# Substitutions in a minibinder against xanthine dehydrogenase

The target is an Actinomycetes protein annotated as xanthine dehydrogenase, possibly a single domain of it. The minibinder has 63 residues.

Target sequence: MSHSHDEDPACAAAHGDAPPEETERRTLVAVFASPVADHLLRFGVELGFRPILLEPDPDRGLGGLPAGSVEVVREAGGHLDGTADVVVTDHHRAEIGPILRDVLRGPARWIGIMGSPRHEGPHVRALTELGVPPEEIARVHRPIGLNIGSRTPAEIAVATLAGLIADRNGRPGGFAH

Starting binder: MTIRFEDAEDMVDFMNLNGVSGYTPDDLRALKEGEALELSNPYFDYVFRYEDGQPVAIEEPRR

This is the structural model for those sequences.
Amino acid sequence: MSHSHDEDPACAAAHGDAPPEETERRTLVAVFASPVADHLLRFGVELGFRPILLEPDPDRGLGGLPAGSVEVVREAGGHLDGTADVVVTDHHRAEIGPILRDVLRGPARWIGIMGSPRHEGPHVRALTELGVPPEEIARVHRPIGLNIGSRTPAEIAVATLAGLIADRNGRPGGFAH
Amino acid sequence: MTIRFEDAEDMVDFMNLNGVSGYTPDDLRALKEGEALELSNPYFDYVFRYEDGQPVAIEEPRR
Repeated sequence: MSHSHDEDPACAAAHGDAPPEETERRTLVAVFASPVADHLLRFGVELGFRPILLEPDPDRGLGGLPAGSVEVVREAGGHLDGTADVVVTDHHRAEIGPILRDVLRGPARWIGIMGSPRHEGPHVRALTELGVPPEEIARVHRPIGLNIGSRTPAEIAVATLAGLIADRNGRPGGFAH
Repeated sequence: MTIRFEDAEDMVDFMNLNGVSGYTPDDLRALKEGEALELSNPYFDYVFRYEDGQPVAIEEPRR
């Protein structure tokens, strides 16, 4: 049985701080196929995320990614784990309420929806109508991403991923230290 | 498929997310009834216009 060695640097070194985990599962879910989802998942792979596209419409897909390069699911159920960051990329889809309700019932780490802070997100009304409590609705982040004046799908994806990285690391993001 | 926007700013946000950018909210507010912007990304063709004072987009899948 190991003795507590909190104050002993030599004991910490003797236990050996493990090298970075060989694989740390970090799931990135883009909800709805779109140009920004394409970039989000493509950049996410390079950043070490396991990519998932959640798209209920089988006729929609990621035009810029090879078939089979991204896991595609039609619903949240059973496909998300506690490492999942979930990004809704189109707040105008009719499916947003039921999808977010199911995501909120699951283990996702972080949930956000793209859109201007000028307006109440359409998810609030949709989830309220489905009977989701306000404190659960409040778990959905909006707006998301670093405020970098992003105007293209790629720039918006970069801002979003930078924000997620900062959030995981407990940092505010940007150049202010 | 018709997407309805709250205002010109909402429409610009959608356009940016979908790679049909280059317009400001003032550009869109200047669009008259009967005028339309026809724009495309690799996935969809769009017609952006006003219907009874509400900004909308008609979204059609490309082939």

The target's site includes a hydrophobic patch (Val36, Met114, Ile156), a helix bearing Pro35 and Asp38, and polar loops presenting Arg60, Asp90, His92, Arg118, His119 and Arg151. All structures and binding changes here are computed, not measured. Each mutant is built on the running best, initially the starting binder.

## The histidine loops and their surroundings

The first mutant changes binder aspartate 10 to proline and asparagine 16 to arginine. Asp10 hydrogen-bonds to target His91 and His92, and Asn16 rests against target Arg151. The model reports impaired binding, with no reliable pose. Proline may disrupt the binder's first helix, or arginine may repel target Arg151.

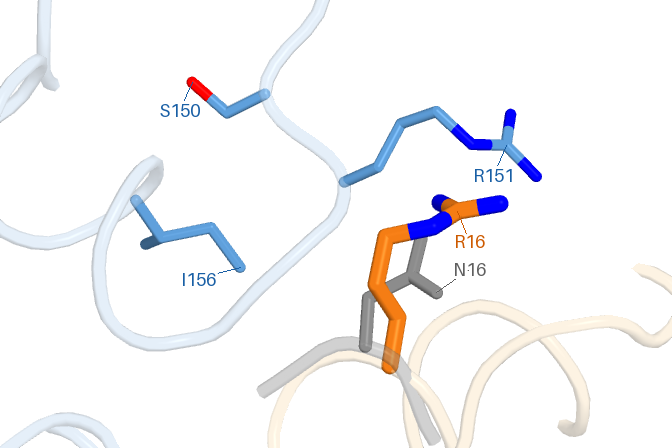
Asparagine 16 to arginine, with the old side chain gray, the new one orange, and target Ser150, Arg151 and Ile156 blue. These views use one predicted model apiece and draw its polar contacts as dashes; a bond that most other predictions lack is treated as absent in the text.

Binder arginine 4, grazing target His92, goes to asparagine, and aspartate 7, salt-bridged to target Arg118 and hydrogen-bonded to His119, goes to tryptophan. Swap these in and predicted binding ends up much like the running best. Trp7 lies against target Arg118 and His119, while binder Asp10 takes over the polar bonds, which may compensate. Neither substitution is kept.

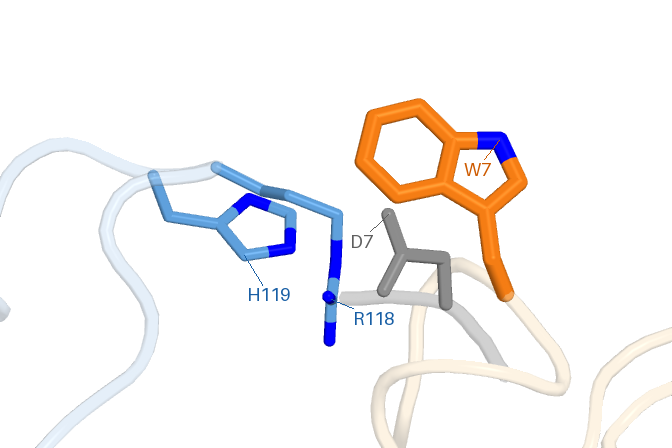
Aspartate 7 to tryptophan, beside target Arg118 and His119.

Binder phenylalanine 5, touching target His92, goes to aspartate, and aspartate 7, paired with target Arg118, goes to lysine. The pair is expected to lower affinity. The pose is uncertain, but lysine could repel Arg118, and aspartate would poorly replace an aromatic ring.

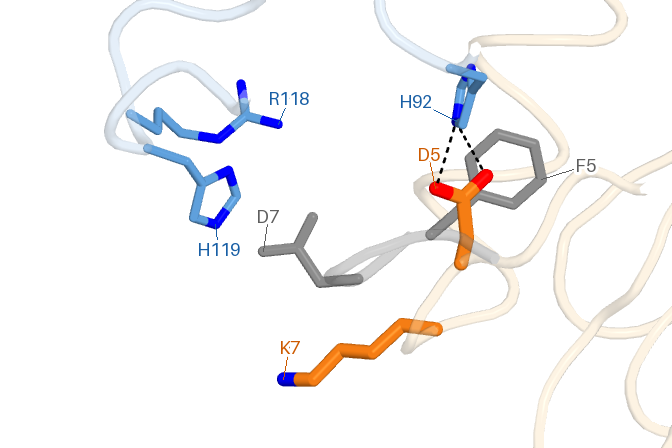
Phenylalanine 5 to aspartate and aspartate 7 to lysine, with target His92, Arg118 and His119.

Binder glutamate 6, against target His119, goes to leucine, and phenylalanine 44, against target Arg60, goes to tryptophan. The model flags this mutant as probably indistinguishable from the running best, which stays. Both new side chains keep the same partners, suggesting that extra hydrophobic surface alone adds little.

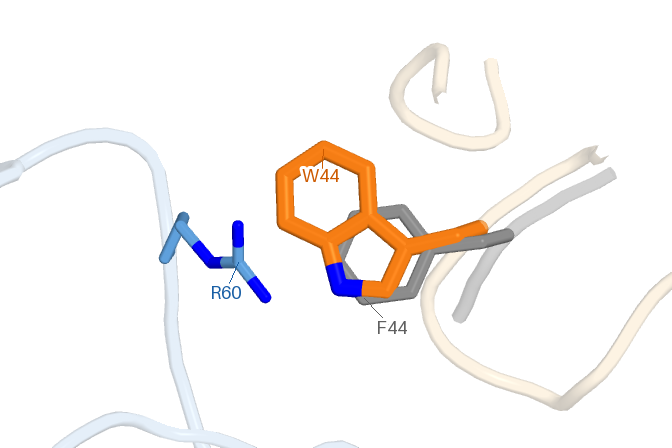
Phenylalanine 44 to tryptophan, beside target Arg60.

## The hydrophobic patch and the charged rim

Binder asparagine 16, beside target Arg151, goes to glutamate, and leucine 17, on the target's hydrophobic patch, goes to methionine. Carrying both, the binder is predicted to bind about like the running best. No dependable pose is available to explain this, and neither substitution is kept.

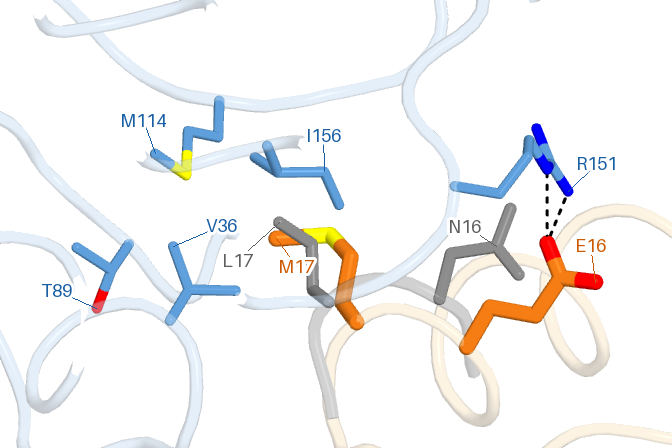
Asparagine 16 to glutamate and leucine 17 to methionine, with target Val36, Met114, Arg151 and Ile156.

Binder serine 21, brushing target Arg151 and Thr152, goes to threonine, and glutamate 59, salt-bridged to target Arg60, goes to arginine. The model reports greatly improved binding, and this becomes the running best. Thr21 settles against target Thr152, Arg59 pairs with target Asp90, and binder Asp10 gains bonds to target Arg118 and His119. The added methyl group and the new charge pairing may both help, but their contributions cannot be separated.

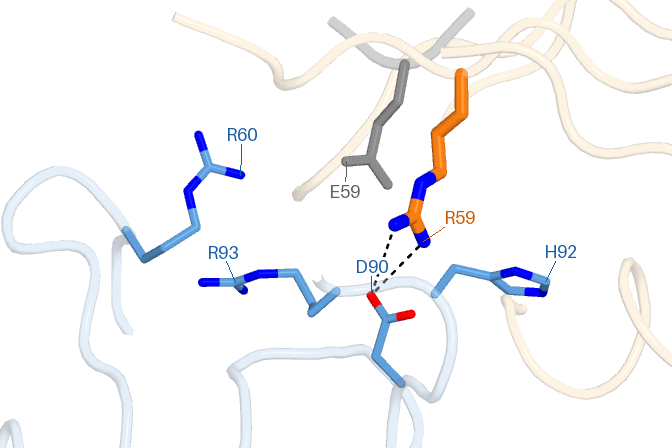
Glutamate 59 to arginine, with target Arg60, Asp90, His92 and Arg93.

## Around target Arg118, His119 and His92

Binder aspartate 10, now bonded to target Arg118 and His119, goes to asparagine, and phenylalanine 44, grazing target Asp90, goes to glycine. Swap these in and the modelled binder ends up weaker. Asn10 only brushes His119, and Gly44 has no lasting contact. Losing the negative charge is a plausible cause, though glycine may also loosen its strand.

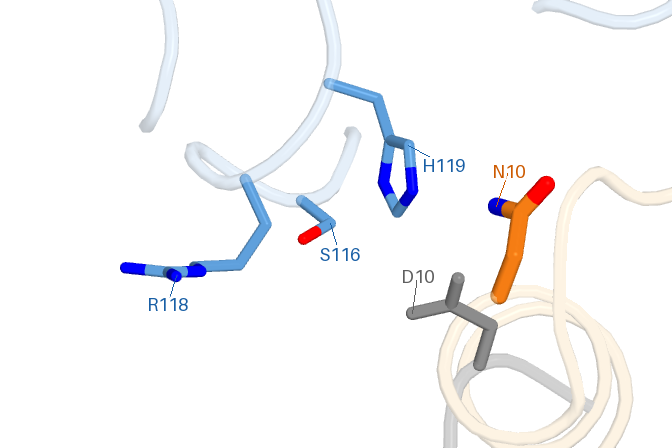
Aspartate 10 to asparagine, with target Ser116, Arg118 and His119.

The same binder aspartate 10 goes to phenylalanine, while proline 61, lightly touching target Arg60, goes to lysine. These substitutions are expected to lower affinity. Phe10 lies against target Ser116, Arg118 and His119, and Lys61 forms salt bridges with target Asp57 and Asp59. These gains apparently do not repay the loss of Asp10's polar bonds.

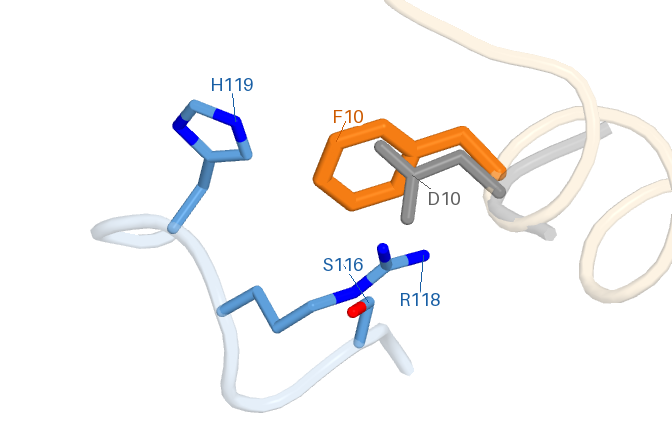
Aspartate 10 to phenylalanine, with target Ser116, Arg118 and His119.

Binder isoleucine 3, against target His92, goes to leucine, and threonine 24, without a stable target partner, goes to aspartate. The model flags this mutant as probably far looser than the running best. It cannot be placed reliably, so contacts do not explain the drop.

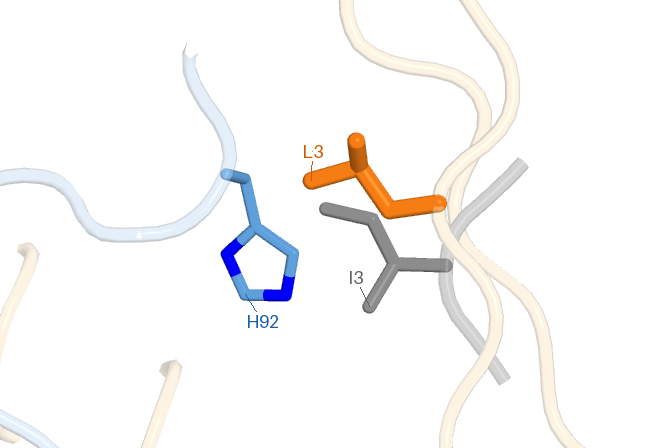
Isoleucine 3 to leucine, beside target His92.

Binder isoleucine 3, on target His92, next goes to valine, and asparagine 18, skimming target Pro35 and Pro153, goes to glutamine. Carrying these, the binder is predicted to bind worse. Both positions keep their partners, though the smaller valine may cover His92 less well.

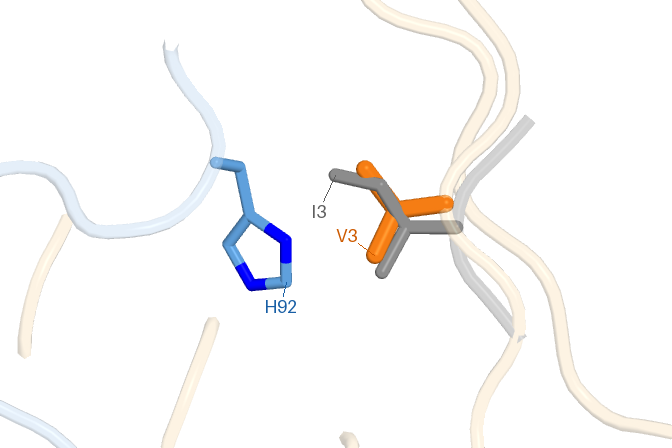
Isoleucine 3 to valine, beside target His92.

Binder glutamate 6, against target His119, goes to phenylalanine, again with asparagine 18 to glutamine. The model reports improved binding, and both are carried forward. Phe6 rests on His119, and Gln18 remains peripheral. Binder Arg59 gains a hydrogen bond to the target's His92 backbone, while binder Asp10 loses its bonds to target Arg118 and His119. An aromatic ring may suit the histidine in a way the earlier leucine does not, although no mutant isolates it.

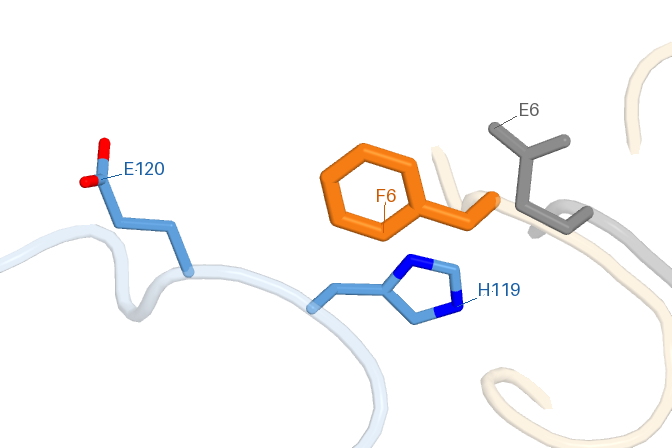
Glutamate 6 to phenylalanine, with target His119 and Glu120.

## Around target Met114 and Arg60

Binder phenylalanine 6, on target His119, returns to glutamate, and leucine 17, on the hydrophobic patch, goes to tyrosine. Swap these in and predicted binding ends up weaker. Glu6 pairs with target Arg118, and Tyr17 keeps the patch while hydrogen-bonding to the target's Thr89 backbone. However, binder Asp13, Thr21 and Asn41 lose contacts. The bulky tyrosine may shift the binder, and removing the ring at position 6 may also cost.

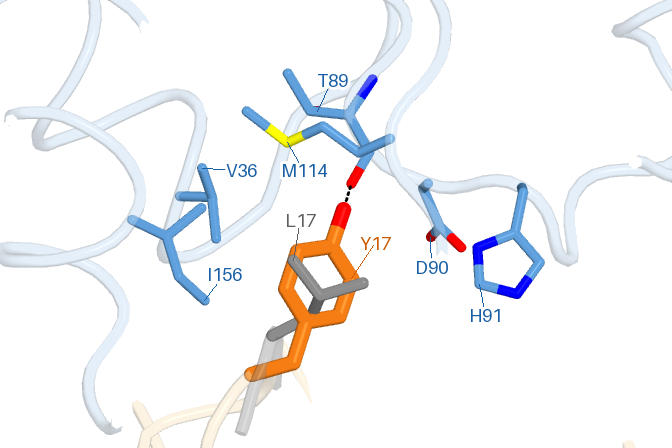
Leucine 17 to tyrosine, with target Val36, Thr89, Met114 and Ile156.

Binder phenylalanine 44, loosely touching target Arg60, Asp90 and Arg93, goes to aspartate, as does glutamate 51, which has no regular target contact. The pair is expected to raise affinity and joins the running best. Asp44 forms a salt bridge with target Arg60, the former partner of binder Glu59. Asp51 still has no target partner, making the new charge pair the likelier explanation.

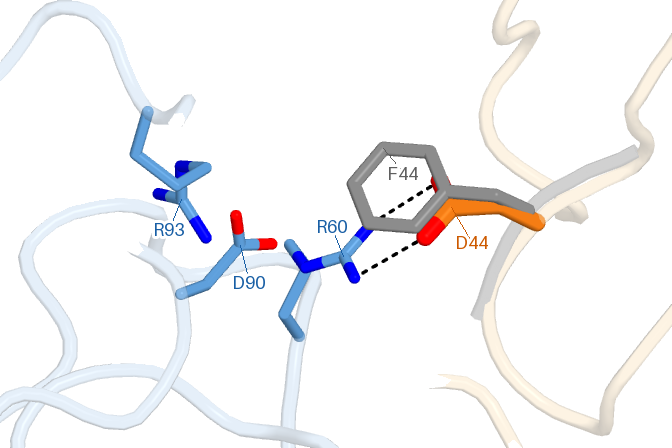
Phenylalanine 44 to aspartate, with target Arg60, Asp90 and Arg93.

Binder phenylalanine 5, now only grazing target His92, goes to alanine, and leucine 17, on the patch, goes to methionine. The model flags this mutant as probably looser than the running best. Met17 touches target His91 and Met114 but leaves Val36 and Ile156, and Ala5 loses touch with the target. Since methionine appears earlier in a neutral pair, removing Phe5 may matter as well, perhaps by weakening the binder's fold.

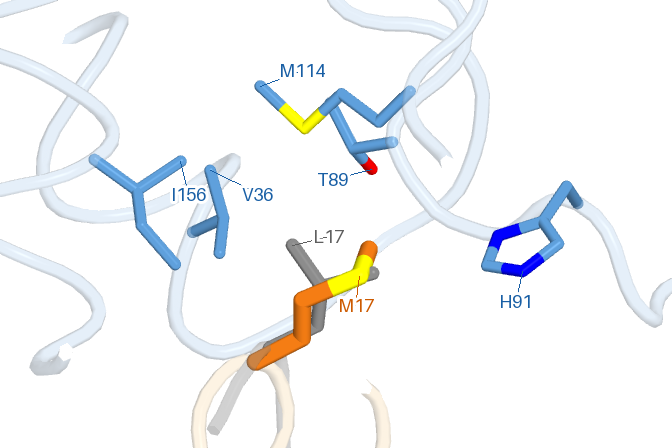
Leucine 17 to methionine, with target Val36, His91, Met114 and Ile156.

## Around target Pro35 and Arg151

Binder asparagine 16, against target Arg151, goes to serine, and asparagine 41, against target Pro35, goes to aspartate. Carrying both, the binder is predicted to bind worse. Ser16 adds hydrogen bonds to Arg151 and Asp41 still meets Pro35, so the contacts leave the decline unexplained.

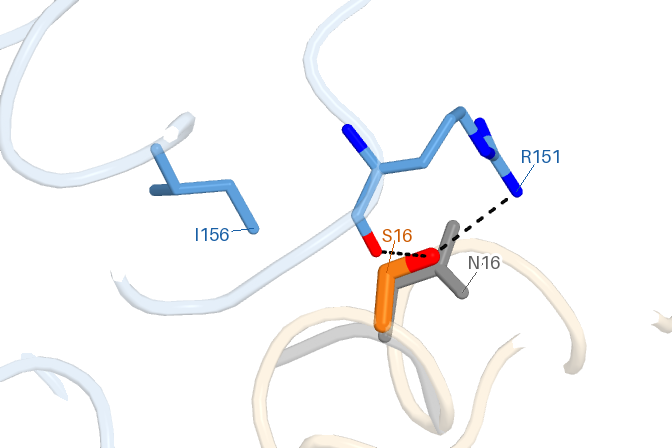
Asparagine 16 to serine, with target Arg151 and Ile156.

Binder tyrosine 43 goes to valine and arginine 59 to isoleucine. Tyr43 covers target Ala33, Ser34, Pro35 and Asp38, hydrogen-bonding to Asp38 and the Gly63 backbone, while Arg59 holds target Asp90 and the His92 backbone. The model reports greatly impaired binding, with no trustworthy pose. Neither shorter, nonpolar side chain can make those polar bonds, so two anchors are probably lost together.

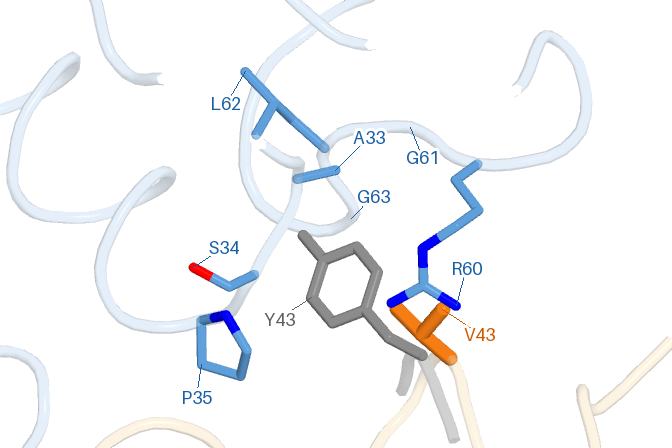
Tyrosine 43 to valine, with target Ala33, Ser34, Pro35 and Gly63.

Binder aspartate 7, paired with target Arg118, goes to leucine, and tyrosine 43, over target Pro35 and Asp38, goes to glutamine. Swap these in and the modelled binder ends up weaker. Leu7 merely brushes target Arg118 and His119. Gln43 touches target Ala33, Ser34 and Arg60 and bonds to the Gly61 backbone, but leaves Pro35 and Asp38. The missing ring and salt bridge may both contribute.

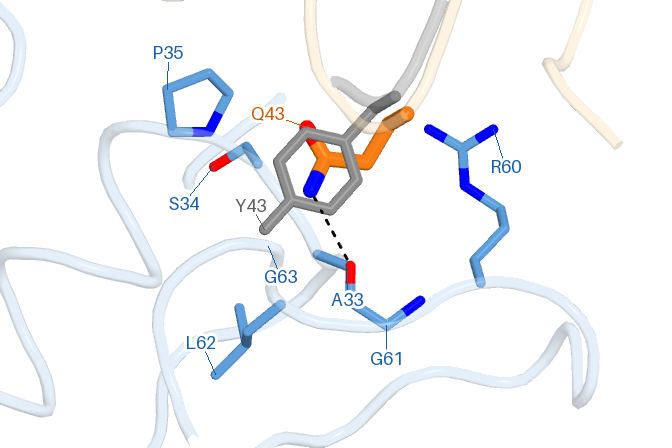
Tyrosine 43 to glutamine, with target Ala33, Ser34, Pro35, Arg60 and Gly61.

## The whole interface

The overall best carries Phe6, Gln18, Thr21, Asp44, Asp51 and Arg59. It is predicted to bind far better than the start, with a confidently modelled interface.

Final binder: MTIRFFDAEDMVDFMNLQGVTGYTPDDLRALKEGEALELSNPYDDYVFRYDDGQPVAIREPRR

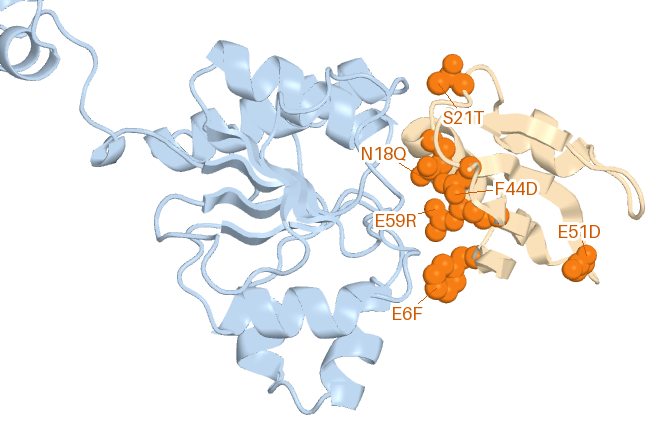
The final complex, with the target pale blue, the binder pale orange and side chains that differ from the start as orange spheres.

The predictions favor a binder that matches the target's charges locally: arginine at 59 for target Asp90, aspartate at 44 for target Arg60, and aspartates at 7 and 13 for target Arg118. For packing, they favor binder Leu17 on the hydrophobic patch, Ile3 and Phe14 against target His92, an aromatic residue at 6 against target His119, and Thr21 against target Thr152. Binder Tyr43 supplies both a ring for target Pro35 and a hydrogen bond to Asp38, while asparagines 16 and 41 meet target Arg151 and Pro35.

With the caution that every substitution is tested in a pair, the predictions disfavor replacing binder Ile3, Phe5, Asp10 or Tyr43, and placing lysine at 7, tyrosine at 17 or isoleucine at 59. Extra hydrogen bonds or salt bridges alone do not ensure better predicted binding, especially when established contacts are given up.